Student: The target is a TlpA family protein disulfide reductase from Alicyclobacillus, and the binder is a nanobody. These are the starting sequences.
Target: MRQGRWLAAALAAVLLTAGCGVSQGGASNSAGEANRSADAGTNAATASAPSAIAVPGHPAPAFTLTNLQTGQSVSLSQLLGSKPIILNVWASWCQPCNAETPDLVHAAQQYGQQVQFVGVNLTSLDSADKAKAFVAKYHVPYTVLSDAKGTFYDTYGITAVPTTYVISPKGIVVAVHTGQIVSQQAVTAIVKEAMSAT
Starting nanobody: EVQLVESGGGVVQPGGSLRLSCAASGSTSSVKIMAWYRQAPGKQRELVALITTDGDIRSADSVKGRFTISRVNAKDTVYLQMNSLRPEDTALYYCYMAGFEDGYFMFYWGQGTLVTVSS

Here is the predicted structure of the unmutated complex.
């Protein structure tokens, strides 16, 4: 076995013609060397939605967010412990988020010793004042975190609200539930799912 | 799948004007919110202007009186007229739409169009 000759690939790295993506007039070049994606013709496929990063069976992505009411920093590692977490992602203007919250509040009052409920407001797509009004309106009894910088939105790959994550005590995503949880019975099923997580 | 395509970005001098447009492709049957966001290098993405299908409009204080959001009757196109541009307006401008789907809101983002304001 002998190694072949090495050829130094002289790469003429033309700096940065990129920045523009699909900039002006379809003369894109990060999408095509001739500034137009050659094969897809000009039906430039825009970037697809990012892969879901918080997927069942994988570690929940780390976060550090601000407690909406107290202003203190709270990290996922500080929330992890002996209880599974039900992490509910919402926005104040989201009618399905409003509709499910009474059932979540009721379940949090009933099961709070077995399961930790945590809310995350997408504050970068909402406002802190409206998020506080939402919490007051429904008497939300659990911690609500504020994603003012949008880093949680980006890291979790959030594409819809409401979205509810079940996270095991060891920080593994057990399940992801997209959309309104439509009944108290459906909330209870998610609580039981969380309590089965190890 | 809904895809948003922005256009109209470019390089202009201070005091100049640009008009951004955003066209949606795919099914947009329940879009309720259309907006423009911007992100300057090293800064957080911020709302520039928002219009609802009911005609409510909001704008960032930094652009009030200079930028106007509008939409076309077909609901598939949103515009941002930018007047009296300043160097601080230099950013990637993103089209955003939020559409109601069966029991949830789905978020749609364009890839962005660059606006550079420099002498």
């Amino acid at each position: 076995m002998r190694q072949g000759r090495w050829l130094a690939a002289a790469l003429a790295a033309v700096l940065l013609t990129a920045g523009c993506g699909v900039s002006q007039g379809g003369a894109s070049n990060s999408a095509g060397e001739a500034n137009r994606s050659a094969d897809a013709g000009t039906n430039a496929a825009t970037a697809s939605a990012p892969s879901a990063i918080a997927v069942p069976g994988h570690p929940a992505p780390a976060f550090t967010l601000t407690n909406l009411q107290t202003g203190q920093s709270v990290s996922l590692s500080q929330l992890l412990g002996s209880k599974p977490i039900i992490l509910n992602v919402w926005a104040s203007w989201c009618q399905p988020c409003n509709a499910e919250t009474p059932d979540l509040v009721h379940a949090a009052q009933q099961y709070g010793q077995q399961v930790q409920f945590v809310g995350v407001n997408l504050t970068s797509l909402d406002s802190a004042d409206k998020a506080k009004a939402f919490v007051a309106k429904y008497h939300v009894p659990y911690t609500v975190l504020s994603d003012a910088k949008g880093t949680f939105y980006d890291t979790y790959g959030i594409t819809a609200v409401p979205t509810t994550y079940v996270i095991s005590p060891k920080g593994i995503v057990v399940a992801v539930h997209t959309g309104q949880i439509v009944s108290q019975q459906a909330v209870t099923a998610i609580v039981k799912e969380a309590m089965s997580a190890t | 799948e809904v895809q948003l395509v922005e256009s109209g970005g470019g390089v202009v001098q201070p005091g100049g004007s640009l008009r951004l447009s955003c066209a949606a492709s795919g099914s947009t049957s329940s879009v309720k919110i259309m907006a423009w966001y911007r992100q300057a290098p090293g800064k957080q993405r911020e709302l520039v202007a928002l219009i609802t299908t009911d005609g409510d409009i909001r704008s960032a204080d930094s652009v009030k009186g200079r930028f106007t959001i509008s939409r076309v009757n077909a609901k598939d196109t949103v515009y941002l007229q930018m007047n009296s541009l300043r160097p601080e307006d230099t950013a990637l401008y993103y089209c955003y739409m939020a559409g109601f789907e069966d029991g949830y809101f789905m978020f749609y983002w364009g890839q962005g169009t660059l606006v550079t304001v420099s002498s």
What kind of protein is the target, and where does the nanobody sit on it?

Tutor: TlpA family proteins have a thioredoxin-like fold and use a pair of cysteines to reduce disulfide bonds. The modelled site surrounds that pair: W93, C94 and P96 on one side, the loop from L122 to S127 on another, then Y153 and the stretch from I158 to V161. It is mostly greasy, with a positive charge at K130 on its edge. Everything here, poses and outcomes alike, is what a structure prediction model expects, and real binding may differ. Residues are numbered sequentially along each chain, so the nanobody's numbers are not a standard antibody scheme.

In the starting design, CDR3 does most of the work. F107 reaches into the greasy pocket, F105 covers W93, C94 and P96, and both pair backbone-to-backbone with the target.

Student: Round 1 is T52Y+Y104M. What do those two residues do beforehand?

Tutor: T52, in CDR2, has no steady contact with the target. Y104, in CDR3, rests on the target's A160 and G179. The double mutant outperforms the starting design in silico, so it becomes the incumbent. Y52 now lies against W93 and K130, while M104 covers A160, T178 and G179. The pose also shifts, and the binder's D56 forms a salt bridge with K130. An aromatic ring beside W93 is a plausible benefit, but the two mutations arrive together and neither can be credited alone.

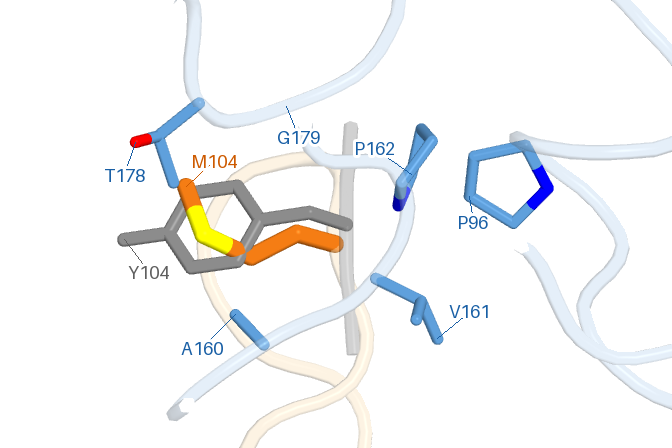
Close-up of Y104M, with the old side chain in gray, the new one in orange and target residues including A160, T178 and G179 in blue. Here and below, any dashes link polar atoms that lie close in one sampled model; some don't hold up in repeat predictions, and the text doesn't count them.

Student: Round 2 is I33Y+G103S+F107W. Where are these?

Tutor: I33 is in CDR1, against W93. G103 and F107 are in CDR3: G103 shares a backbone hydrogen bond with Q180, and F107 fills the pocket lined by L122, L125, Y153, I158 and their neighbors. The triple mutant is predicted to be severely damaging, and the incumbent stays. The model can't place this variant reliably, so there are no new contacts to interpret. Tryptophan may be too large for the pocket that holds F107, though any of the three could be at fault.

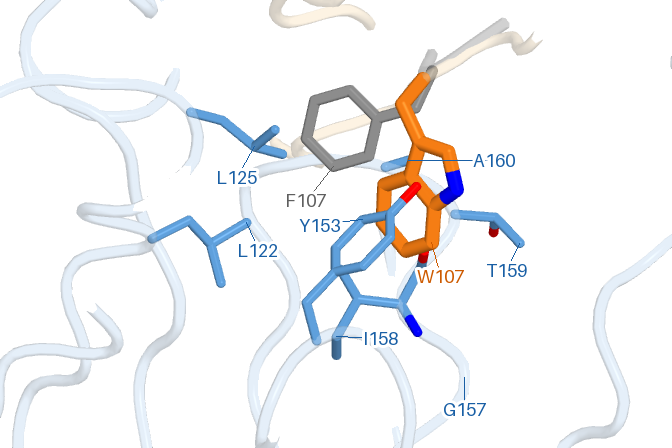
Close-up of F107W laid onto the earlier design's pose, near target residues L122, L125, Y153 and I158.

Student: Round 3 is Y96R+F100I, both in CDR3. What do they touch?

Tutor: Y96 lies on the target's L125, and F100 on P96. In silico, the pair underperforms the incumbent by a wide margin and is dropped. Yet R96 still reaches L125 and adds packing and a hydrogen bond to Y153, while I100 keeps P96. The contacts alone don't explain so large a loss. One possible cost is placing a charge in a greasy area.

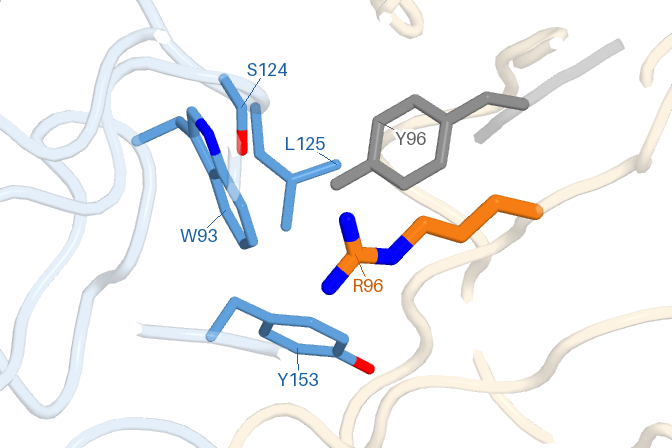
Close-up of Y96R, near target residues W93, S124, L125 and Y153.

Student: Round 4 is G103P+M104R+F105H, three neighbors in CDR3. What is at stake?

Tutor: G103 has its backbone bond to Q180, M104 covers A160, T178 and G179, and F105 packs against W93, C94 and P96 while its backbone pairs with V161. The modelled interaction comes out about as strong as before, so the incumbent is kept. However, the binder now sits in a different pose, where none of the three new residues holds a steady contact. This near-tie therefore says little about whether proline, arginine or histidine suits the original site.

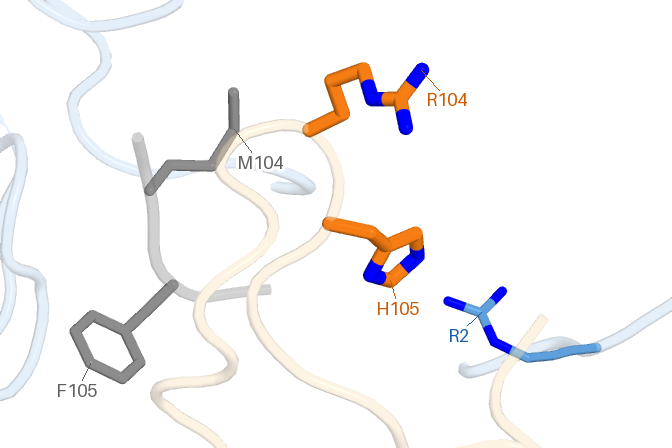
Close-up of M104R and F105H in the new pose with the old binder laid over it, near target residue R2.

Student: Round 5 is Y96R+A98R+F105H. What does A98 add to the picture?

Tutor: A98 is a small CDR3 residue against W93. Y96 touches L125, and F105 has the W93, C94 and P96 contacts plus the V161 backbone bond. The combination is predicted to be highly damaging and is not carried forward. No trustworthy pose emerges. Two added positive charges in a largely greasy interface are a likely burden, but the round can't separate them from the loss of F105.

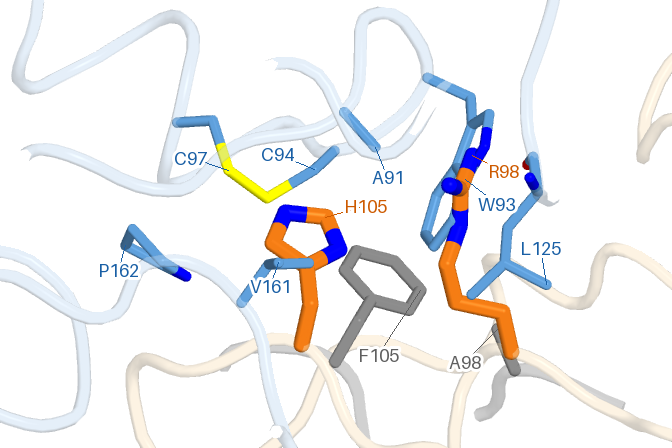
Close-up of A98R and F105H laid onto the earlier design's pose, near target residues W93, C94, L125 and V161.

Student: Round 6 changes just one residue, F105P. Does that test F105 cleanly?

Tutor: Yes. F105 is the CDR3 residue lying over W93, C94 and P96, with its backbone bonded to V161. With proline there, the modelled interaction gets far weaker, and the incumbent remains. The model finds no dependable pose. Proline lacks both the aromatic ring and the backbone N–H, so it probably costs packing and may disturb the backbone pairing.

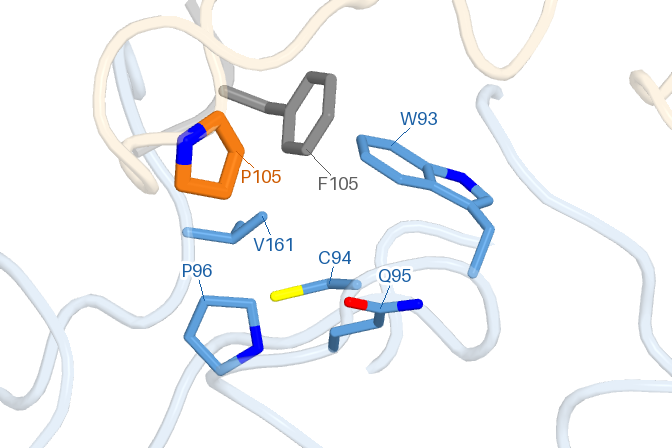
Close-up of F105P, near target residues W93, C94, P96 and V161.

Student: Round 7 is F107Q, also on its own. What would glutamine replace?

Tutor: It replaces the most buried-looking contact in the interface: F107 touches W93, L122, L125, Y153, I158, T159, A160 and V161, and its backbone pairs with T159. F107Q underperforms drastically in silico and is rejected. Again the placement is unreliable. A polar amide is probably a poor match for a pocket lined mainly with nonpolar side chains.

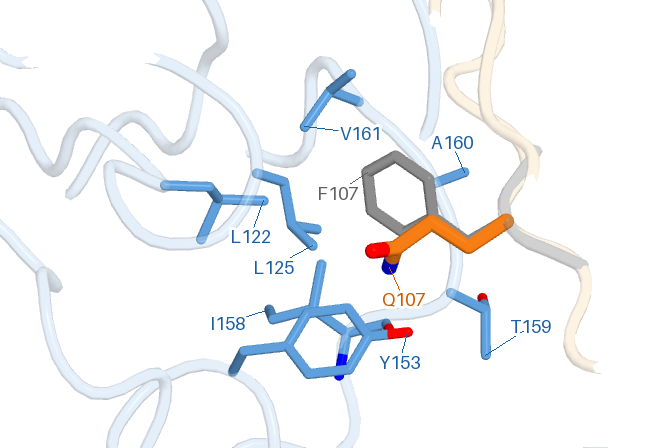
Close-up of F107Q laid onto the earlier design's pose, near target residues L122, L125, Y153 and I158.

Student: Round 8 is M104L. M104 came in with round 1, so what does it contact now?

Tutor: It covers A160, T178 and G179. M104L outperforms the incumbent in silico and takes its place. L104 itself touches only A160, and G103 loses its backbone bond to Q180. In exchange, the pose shifts so that Y52 hydrogen-bonds to S127, and D56 packs on K130. The gain may come from that better-engaged CDR2 rather than from leucine's own contacts.

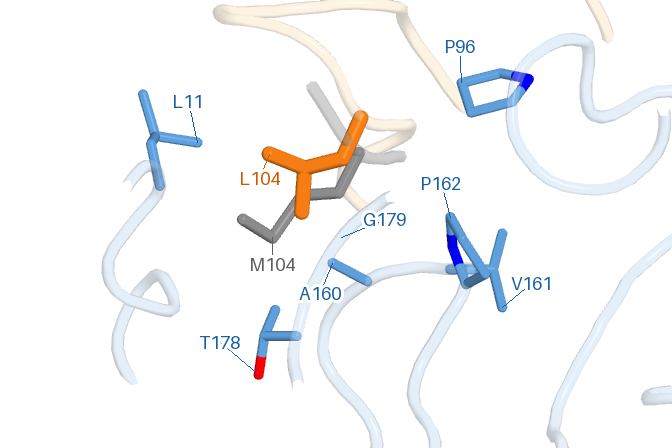
Close-up of M104L, near target residues P96, A160, T178 and G179.

Student: Round 9 is G103D. Is G103 still important after that shift?

Tutor: By contact it is minor, only grazing P96. Even so, G103D is predicted to be very damaging, and the incumbent stands. D103 packs on G179 and restores the backbone bond to Q180, but the pose shifts, and both the Y52 bonds to S127 and the D56 packing on K130 disappear. Losing those CDR2 contacts probably outweighs the local gain.

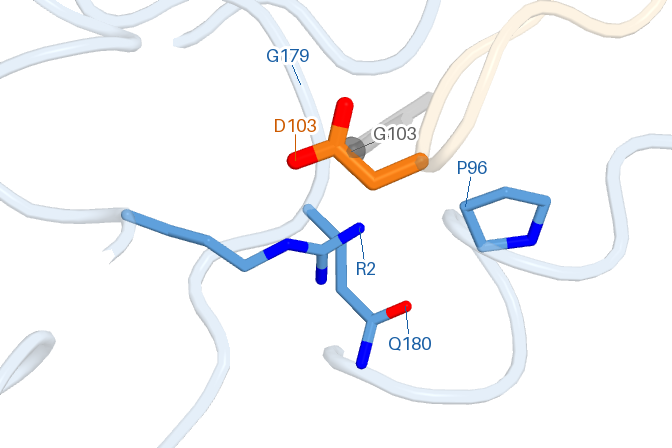
Close-up of G103D, near target residues P96, G179 and Q180.

Student: Round 10 is D56Q+R58L+F107N. What do the two CDR2 residues do?

Tutor: D56 holds a salt bridge with K130. R58 hydrogen-bonds to the backbone of T123 and D126 and packs on S127. F107 is still in its greasy pocket. Together these mutations make the modelled interaction much weaker, so none is kept. There is no credible pose to examine. The set removes two charged side chains from polar partners and puts a polar one in a nonpolar pocket, and their shares can't be divided.

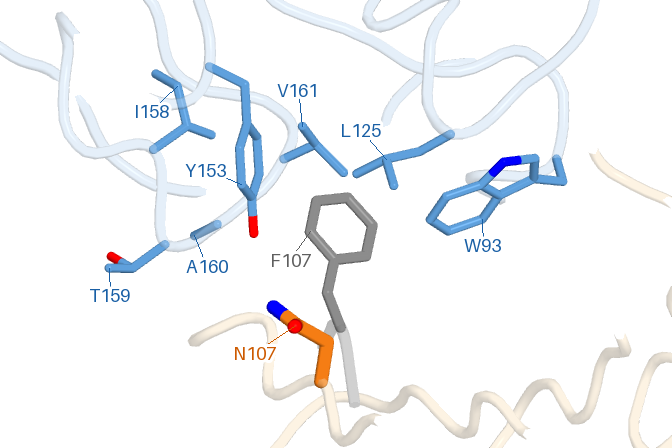
Close-up of F107N, near target residues W93, L125, Y153 and I158.

Student: Round 11 is I33M+F105N+M106L. How much contact does M106 make?

Tutor: Very little: it brushes A8, T159 and A160. I33 rests on W93, and F105 covers W93, C94 and P96. The trio falls far short of the incumbent in silico and is discarded. N105 keeps W93, C94 and the V161 backbone bond but loses P96, and M33 moves to L125. Elsewhere, L50 leaves L125, and R58 gives up its backbone bonds for a salt bridge with D129. Less nonpolar packing is a reasonable suspect, with no single mutation isolated.

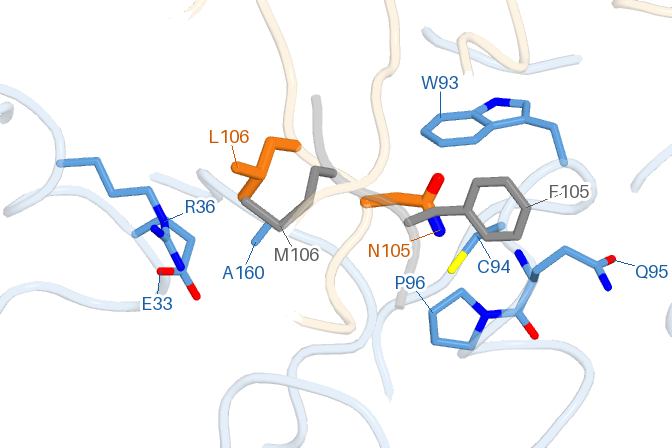
Close-up of F105N and M106L, near target residues W93, C94, P96 and A160.

Student: Round 12 is Y96F+D102N+L104I, all in CDR3. What are the old contacts?

Tutor: Y96 packs on L125, L104 on A160, and D102 has no steady contact. The triple mutant is predicted to be advantageous and becomes the incumbent. F96 stays on L125, N102 still touches nothing steadily, and I104 reaches A160, T178 and G179. I33 also gains L125. The wider nonpolar contact may help, though the credit is shared.

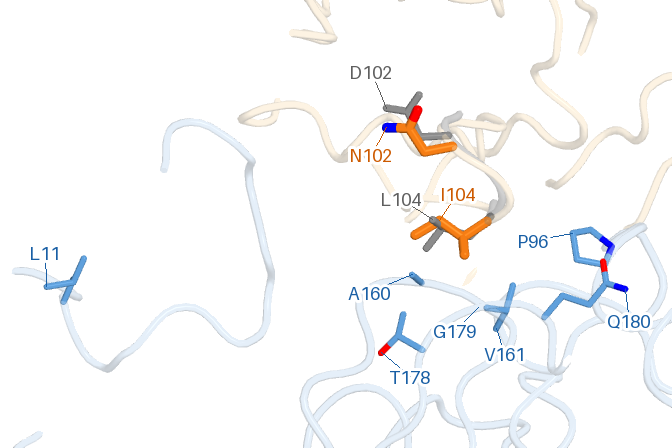
Close-up of D102N and L104I, near target residues A160, T178, G179 and Q180.

Student: Round 13 is K32E+I104L+M106V, which puts leucine back at 104. What does K32 touch?

Tutor: K32, in CDR1, packs on W93. I104 covers A160, T178 and G179, and M106 grazes T159 and A160. The modelled interaction gets stronger, and this variant replaces the incumbent. E32 still lies on W93, V106 still only grazes its neighbors, and L104 is back to A160 alone. The listed contacts don't explain the improvement.

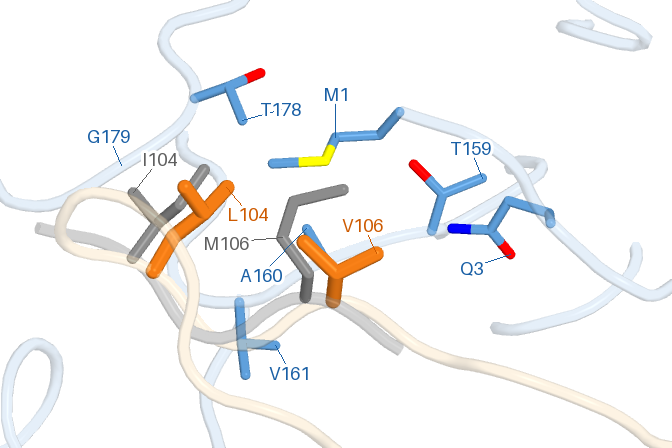
Close-up of I104L and M106V, near target residues T159, A160, T178 and G179.

Student: Round 14 is V106N. Does polarity matter at that spot?

Tutor: V106 only grazes T159 and A160. The mutation is predicted to be tolerated, about level with the incumbent, which is retained. N106 grazes the same two residues. With so little contact, the side chain's polarity probably counts for little.

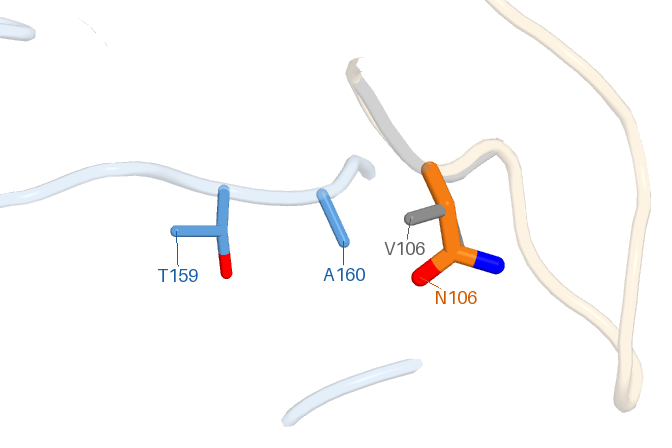
Close-up of V106N with the old binder laid onto the new pose, near target residues T159 and A160.

Student: Round 15 is Y52R. What would arginine take over from Y52?

Tutor: Y52 packs on W93 and K130 and hydrogen-bonds to D126 and S127. Y52R is predicted to be extremely damaging, so Y52 remains. R52 still packs on W93 and K130, but the hydrogen bonds are gone and its positive charge sits near that of K130. Repulsion between like charges is the likely problem.

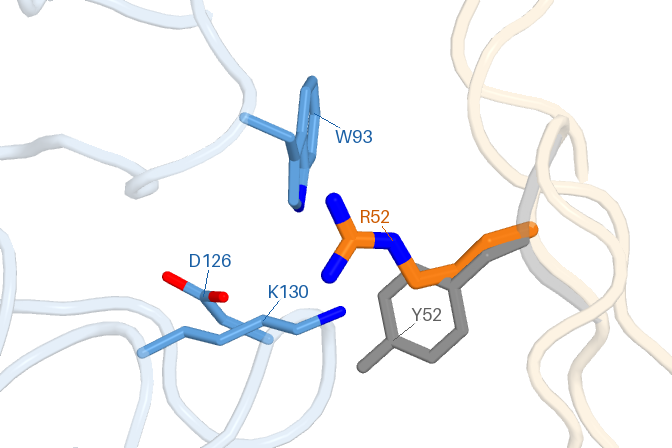
Close-up of Y52R with the old binder laid onto the new pose, near target residues W93, D126 and K130.

Student: Round 16 is N102D+G103F+F107L. Is there another nonpolar option for the pocket?

Tutor: That is what F107L offers in place of the broad F107 contact. N102 has no steady contact, and G103 only grazes P96, G179 and Q180. The trio performs about on par with the incumbent in silico, so it isn't adopted. L107 keeps W93, Y153, T159 and A160 but loses L122, L125, I158 and V161. F103 packs on Q180 and regains its backbone bond, and W109 picks up L125. Those gains may offset the thinner pocket contact.

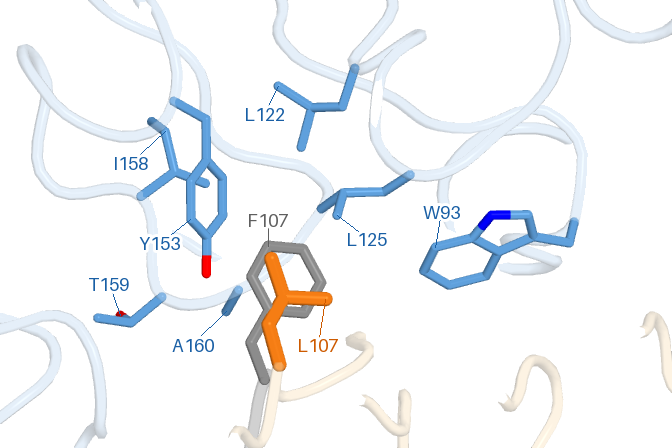
Close-up of F107L, near target residues W93, L122, L125 and Y153.

Student: Round 17 is L50T+F107W. What does L50 contribute?

Tutor: L50, in CDR2, packs on L125, next to the pocket that F107 fills. The pair underperforms the incumbent by a very large margin in silico and is turned down. Its pose can't be trusted. Threonine offers less nonpolar surface and tryptophan is bulkier than phenylalanine, so either could contribute.

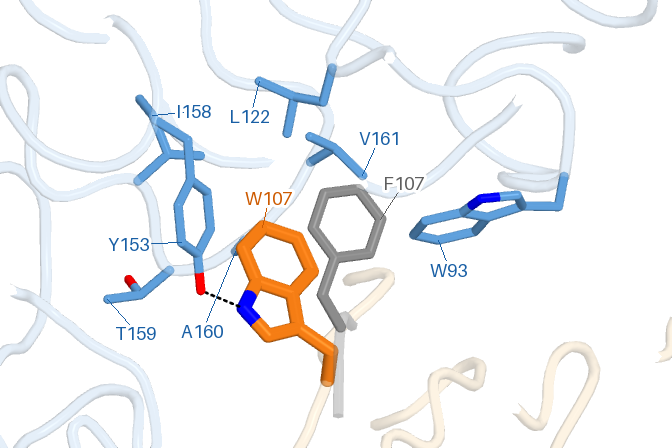
Close-up of F107W, near target residues W93, L122, Y153 and I158.

Student: Which design is best overall?

Tutor: The round 13 variant, which is predicted to be far better than the start. It carries K32E, T52Y, Y96F, D102N, Y104L and M106V.
Final nanobody: EVQLVESGGGVVQPGGSLRLSCAASGSTSSVEIMAWYRQAPGKQRELVALIYTDGDIRSADSVKGRFTISRVNAKDTVYLQMNSLRPEDTALYYCFMAGFENGLFVFYWGQGTLVTVSS

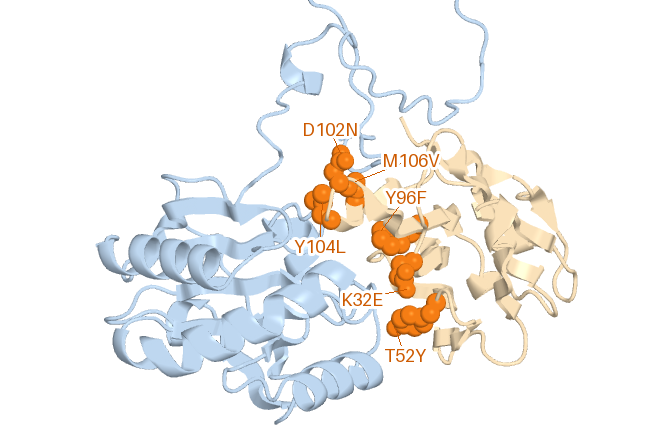
The whole final complex, with the target in pale blue, the nanobody in pale orange and the side chains that differ from the start as orange spheres.

Student: So what does this target want from a binder?

Tutor: The predictions favor a greasy CDR3 core. Position 107 wants a nonpolar side chain that fits the pocket: phenylalanine is best supported, glutamine alone is ruinous, and leucine holds level only alongside other changes. Tryptophan fails both times, always in company. Position 105 favors phenylalanine over W93, C94 and P96, and proline alone is very costly there. Position 96 seems to suit an aromatic ring on L125, since both sets containing arginine fail. At 104, methionine, leucine and isoleucine all appear in improved designs.

CDR2 handles the polar edge. Y52 combines packing on W93 with hydrogen bonds to D126 and S127, and arginine there is strongly disfavored near K130. D56 pairs with K130, and R58 bonds to the backbone of T123 and D126; their joint replacement fails, but neither is tested alone. L50 and I33 add nonpolar contact, with similarly shared evidence.

Position 106 is forgiving. Position 103 is less so: aspartate alone is very damaging despite its new contacts. The main things to avoid are polar groups in the F107 pocket, extra positive charge near K130, and judging a mutation only by the contacts it gains.